Engineer: What surface does this nanobody cover on its target, the PB1 domain of rat Next to BRCA1 gene 1 protein?

The target is: QVTLNVTFKNETQSFLVSDPENTTWADVEAMVKVSFDLNTIQIKYLDEENEEISINSQGEYEEALKMANIKQGNQLQMQVHEG

The starting binder is: QWQLVESGGGLVQAGGSLRLSCTASGFDFSKVLVGWYRQTAGNEREWVAFISPNGGGVYADSVKGRFTISRDNAKNTVYLQMNSLKPEDTAVYYCAAVDPATGRSSWGQGTPVTVSS

This is the structural model for those sequences.
Amino acid sequence: QVTLNVTFKNETQSFLVSDPENTTWADVEAMVKVSFDLNTIQIKYLDEENEEISINSQGEYEEALKMANIKQGNQLQMQVHEG
Amino acid sequence: QWQLVESGGGLVQAGGSLRLSCTASGFDFSKVLVGWYRQTAGNEREWVAFISPNGGGVYADSVKGRFTISRDNAKNTVYLQMNSLKPEDTAVYYCAAVDPATGRSSWGQGTPVTVSS
């Protein structure tokens, strides 16, 4: 299980992904768009050094999940940008 | 035309359970992400849970461990099993379907849930 802590502007929502193996990046992106009522978004996460890293593909999402598992207690801090 | 119909809402005492259903027609249900949202008067809509096309569930912190989302693609139906209900769960519950590939979405009409103390 992994927690995605997703922030848009000053609003943070926590998404508890109970089965990460059955939830794709496309699913997460769609979920974020609907939950924040947005159309075009760019999502970045914070790595262990608090640097922003973009997620643009399933592979990048999987790398973010590995980092969260190993280094951040199965949590990701994610920032959403419109545009 | 995408259509979604919620059912199963009602009045229940705190600590009780309800099962909501969301039945879809007019599209390929197997390819969509389905979510439940809830709304109280005068407030913004709050998401509750999502289920991916492959059956992976995602939950809000406020309902984790109490609510379970599931899907039956043969019946074009998503269920929300709500256990250990609290008065703060009182809301109109809406389902929404989203095609993750296209972003196309549709919403149901809502089913009211009241949890009394």

Analyst: It covers an exposed strand, a helix face and the loop between them, including hydrophobic Phe15, Val17, Met31 and Val34 and acidic Asp27. Numbering is sequential along each chain, not by an antibody scheme. All structures and binding effects here are computed, not measured.

Engineer: Each step is compared with the incumbent, the best design so far. What does V58M do in CDR2?

Analyst: Binder Val58 rests against target Phe15, Val17 and Met31. Predicted binding stays about level. Methionine trades target Phe15 for Thr23, perhaps an even exchange, and valine stays.

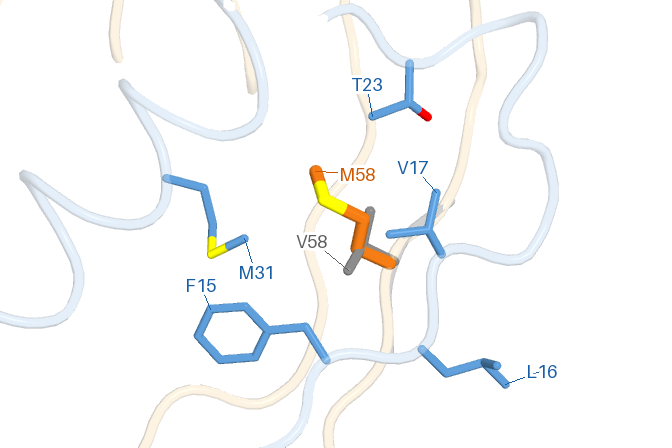
V58M near target Phe15, Val17, Thr23 and Met31, with the old side chain gray, the new orange and target residues blue. The close-ups each come from a single predicted structure, whose polar contacts are dashed; the text counts only contacts that most of the models share.

Engineer: And G56Q, in the same loop?

Analyst: Binder Gly56 grazes target Asp19, Asn22 and Thr23. The edit is predicted to weaken binding greatly. Glutamine reaches Asp19, but binder Ser52 and Gly57 lose hydrogen bonds to the target backbone, suggesting a displaced loop.

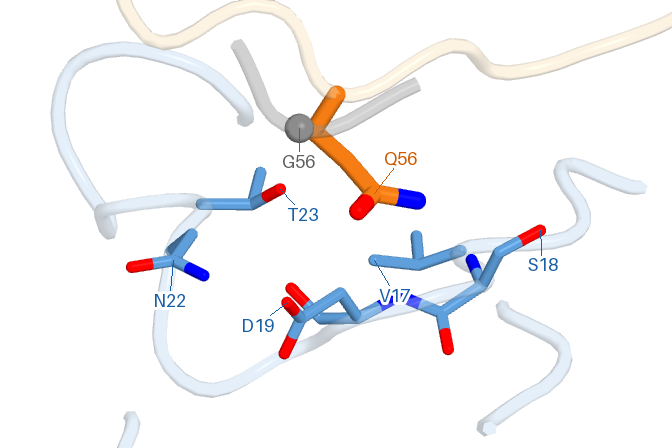
G56Q beside target Asp19, Asn22 and Thr23.

Engineer: What about N54F in CDR2 with V98L in CDR3?

Analyst: The asparagine contacts target Asn22, and the valine target Val34. Together the edits are predicted to weaken binding sharply. Leucine keeps its partner, while phenylalanine only brushes Asn22. Losing that polar pairing may matter, but this step cannot separate the edits.

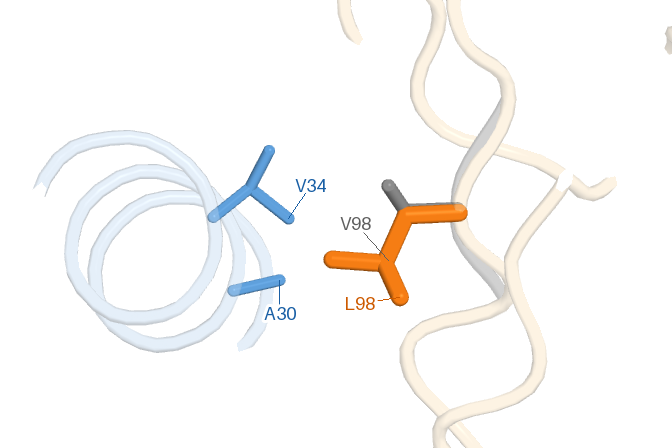
V98L near target Ala30 and Val34.

Engineer: How does Y59V fare in CDR2?

Analyst: Binder Tyr59 touches target Ser18 and shares a backbone hydrogen bond with Leu16. Valine is predicted to weaken binding. That bond survives, but packing shifts to Leu16, and binder Val58 loses target Met31. New framework contacts apparently do not compensate.

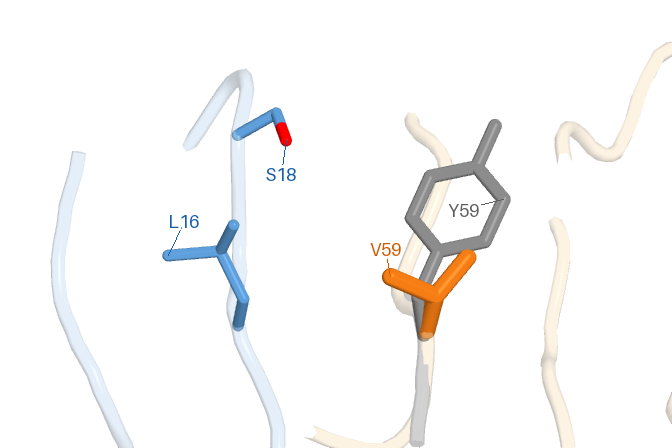
Y59V beside target Leu16 and Ser18.

Engineer: And Y59W, replacing the same tyrosine against target Leu16 and Ser18?

Analyst: Binding is predicted to change little, so tyrosine stays. Tryptophan keeps the backbone bond without the Ser18 contact; an aromatic ring may be enough here.

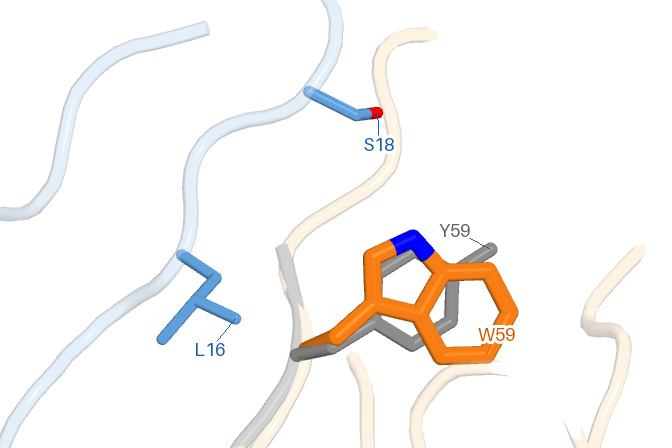
Y59W beside target Leu16 and Ser18.

Engineer: What does G56S do where glycine skims the target loop?

Analyst: It is predicted to weaken binding, though less than glutamine. Serine meets target Asn22, while binder Tyr59 loses target Ser18. Even a small side chain seems to disturb the fit.

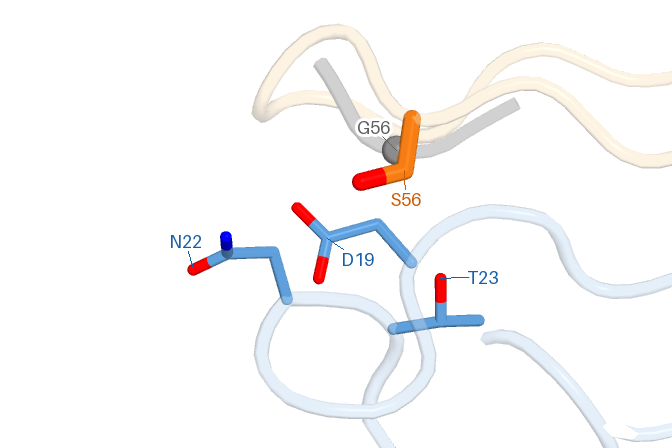
G56S near target Asp19, Asn22 and Thr23.

Engineer: What about F50W in CDR2 with P100K in CDR3?

Analyst: The phenylalanine lies against target Met31, and the proline against Ala26. This pair is predicted to strengthen binding and enters the incumbent. Tryptophan spans target Met31 and Val34, while lysine touches Ala30 and forms a salt bridge with Asp27. Broader hydrophobic cover and charge pairing could both contribute.

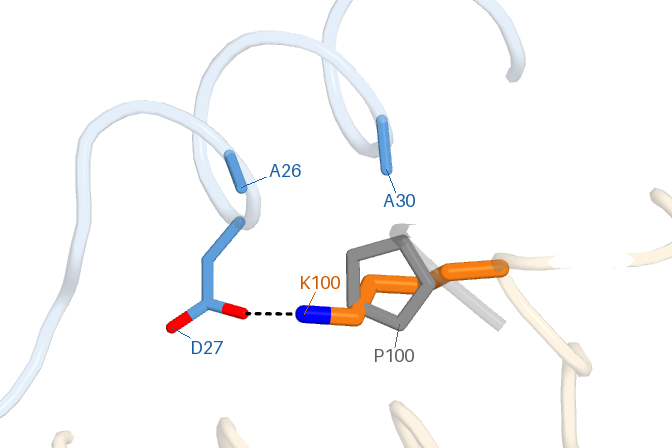
P100K near target Ala26, Asp27 and Ala30.

Engineer: How does V58M fare on this incumbent?

Analyst: Valine still contacts target Phe15, Val17 and Met31. This time methionine is predicted to weaken binding greatly. It makes the same trade of Phe15 for Thr23, so the contacts do not explain why the background matters.

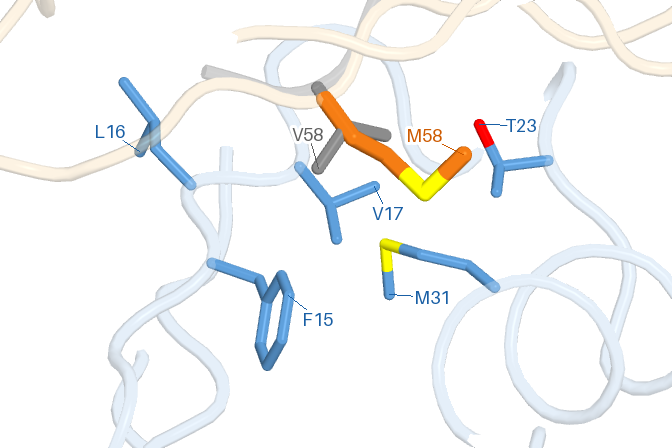
V58M among target Phe15, Val17, Thr23 and Met31.

Engineer: And P53N with G56E, both in CDR2?

Analyst: Binder Pro53 grazes target Asp27, and Gly56 now shares a backbone hydrogen bond with target Asn22. The pair is predicted to weaken binding severely, and no reliable pose emerges. Losing glycine is a plausible cause, given the other replacements, but P53N may contribute.

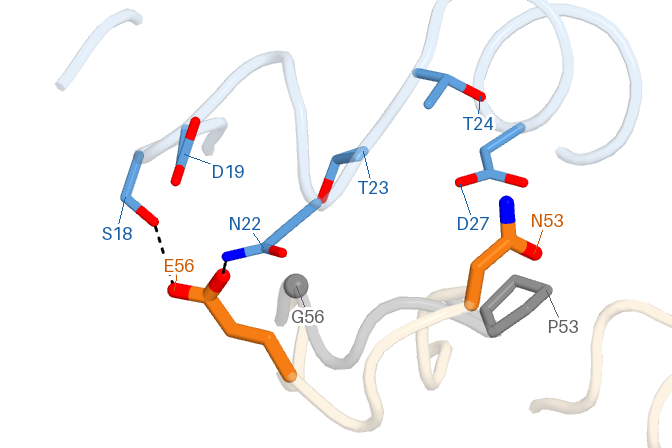
P53N and G56E near target Asp19, Asn22 and Asp27.

Engineer: What happens with neighboring S52D?

Analyst: Binder Ser52 hydrogen-bonds to the backbone of target Asn22 and touches Asp27. Aspartate is predicted to weaken binding greatly. Its placement is uncertain, though repulsion from Asp27 is a reasonable guess.

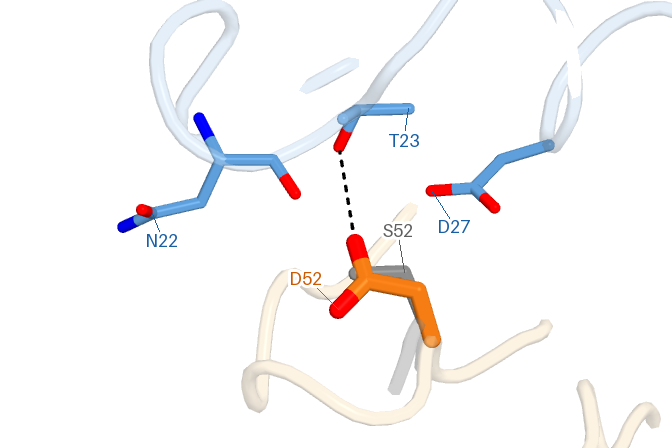
S52D near target Asn22, Thr23 and Asp27.

Engineer: And L33Y in CDR1?

Analyst: Binder Leu33 sits against target Ala30 and Met31. The edit is predicted to weaken binding sharply. There is no trustworthy pose to inspect, but tyrosine may be too bulky against the helix.

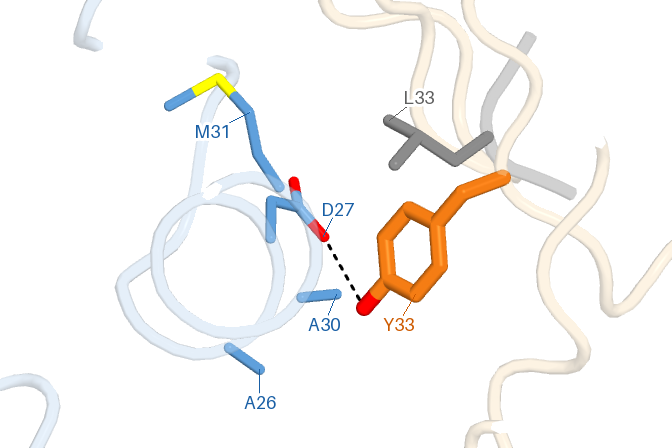
L33Y near target Asp27, Ala30 and Met31.

Engineer: What does K100F do?

Analyst: Binder Lys100 pairs with target Asp27 and touches Ala30. Replacing it is predicted to weaken binding greatly. Phenylalanine contacts target Ala26, Asp27 and Ala30, but that packing apparently cannot replace the salt bridge.

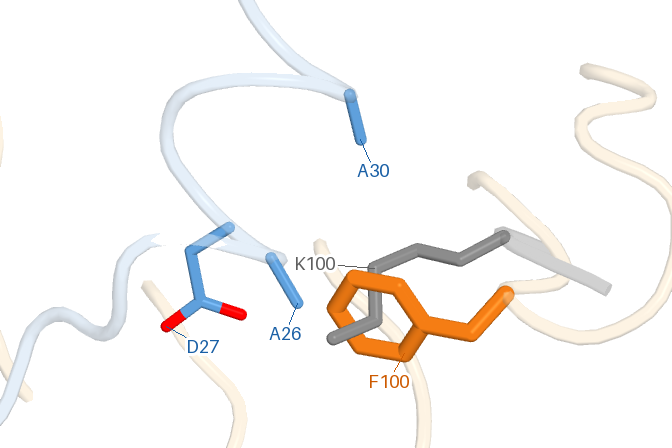
K100F beside target Ala26, Asp27 and Ala30.

Engineer: How about Y59P, where tyrosine meets target Leu16 and Ser18?

Analyst: Proline is predicted to weaken binding severely. The Leu16 backbone bond persists, but the one between binder Gly57 and target Ser18 disappears, and binder Glu44 nears like-charged target Glu11. Proline's rigid backbone probably distorts the strand pairing.

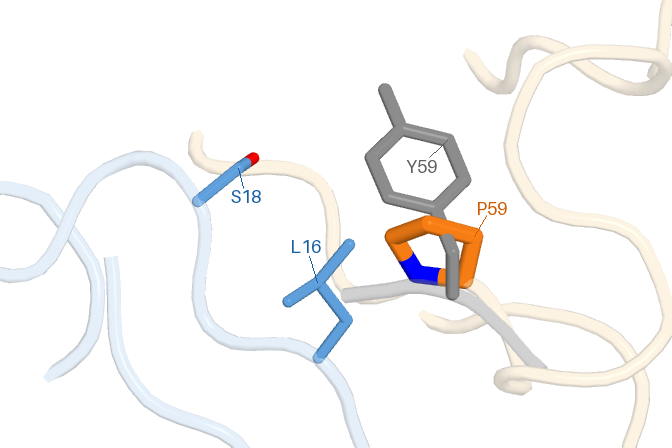
Y59P beside target Leu16 and Ser18.

Engineer: And V58I, at the valine facing target Phe15, Val17 and Met31?

Analyst: It is predicted to weaken binding. Isoleucine keeps those partners and adds target Thr23, so an extra contact need not help. The space may suit valine's size better.

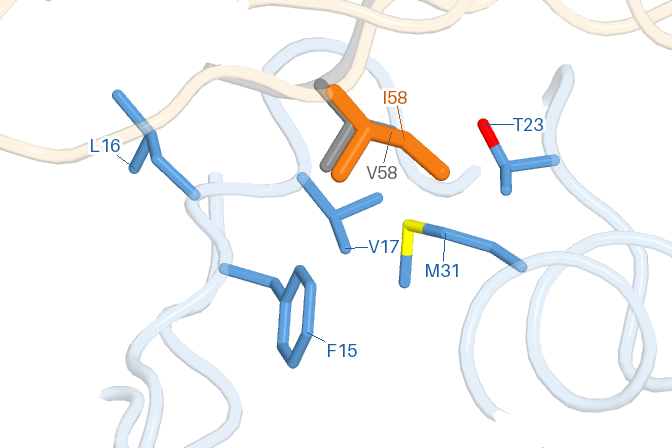
V58I among target Phe15, Val17, Thr23 and Met31.

Engineer: What about V34R in CDR1?

Analyst: The binder's own Val34 has no consistent contact with the target. Arginine is predicted to strengthen binding and joins the incumbent. It makes no lasting contact either, so the interface leaves this gain unexplained.

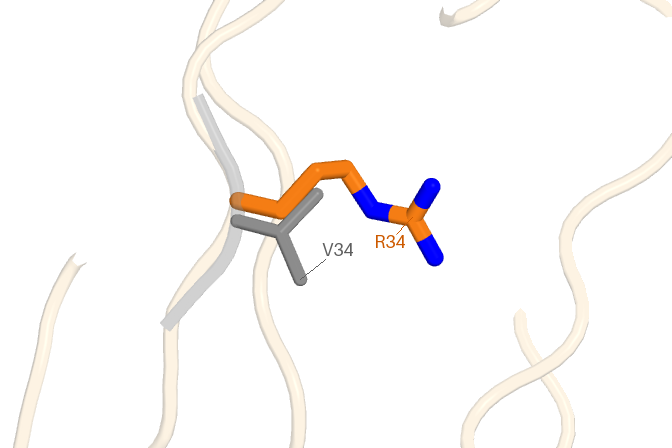
V34R, with no target residue close enough to draw.

Engineer: What do L33K and S52L do together?

Analyst: Binder Leu33 contacts target Ala30 and Met31, while the serine bonds to target Asn22 and touches Asp27. These edits are predicted to weaken binding greatly, leaving the pose unresolved. Burying a charge or losing serine's hydroxyl could be responsible.

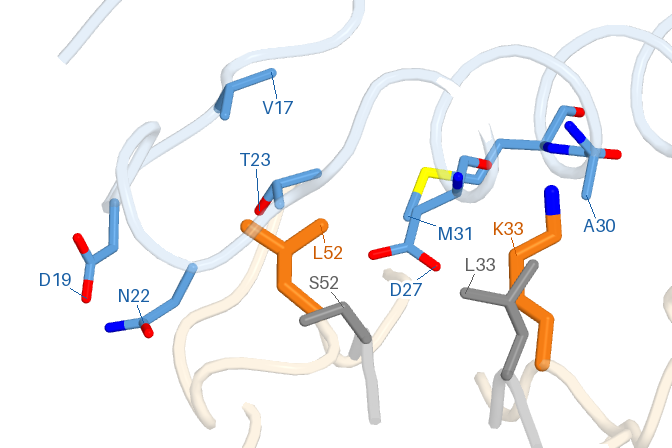
L33K and S52L laid onto the earlier design's pose, near target Asn22, Asp27, Ala30 and Met31.

Engineer: And V98L alone, where valine touches target Val34?

Analyst: It is predicted to strengthen binding and is kept. Leucine reaches both target Ala30 and Val34, probably covering the helix better. Binder Gly56 regains its backbone bond with target Asn22, although binder Leu33 loses target Ala30 and binder Trp50 loses target Val34. This points to N54F as the earlier liability, though the background differs.

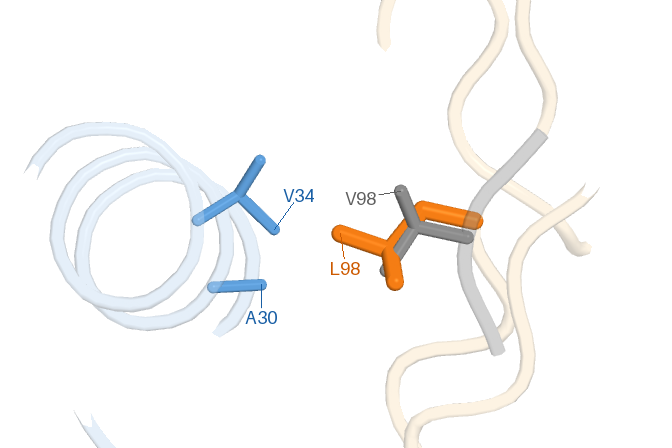
V98L against target Ala30 and Val34.

Engineer: Which design ranks best overall?

Analyst: The one carrying V34R, F50W, V98L and P100K. Together they are predicted to strengthen binding greatly over the start, with a confidently modelled interface.

Its sequence is: QWQLVESGGGLVQAGGSLRLSCTASGFDFSKVLRGWYRQTAGNEREWVAWISPNGGGVYADSVKGRFTISRDNAKNTVYLQMNSLKPEDTAVYYCAALDKATGRSSWGQGTPVTVSS

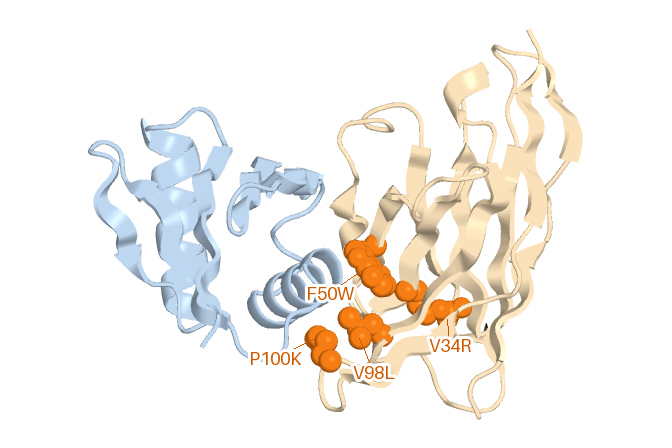
The final complex, with the target pale blue, the binder pale orange and side chains differing from the start as orange spheres.

Engineer: What does this target want from a binder?

Analyst: Along the target's strand and loop, the predictions favor a close CDR2 fit. Binder Gly56, Gly57 and Tyr59 make backbone bonds to target Asn22, Ser18 and Leu16, respectively. Around them, the preferred side chains are small, polar Ser52, compact Val58, an aromatic at 59 and probably Asn54.

On the helix, they favor hydrophobic binder Leu33, Trp50 and Leu98 over target Ala30, Met31 and Val34, with binder Lys100 pairing with target Asp27. Trp50's own contribution is not isolated, and binder Arg34 is favored for unclear reasons. The predictions argue against side chains at binder position 56, larger ones at 58, an acid at 52, tyrosine at 33, valine or proline at 59, and trading the positive charge at 100 for a ring.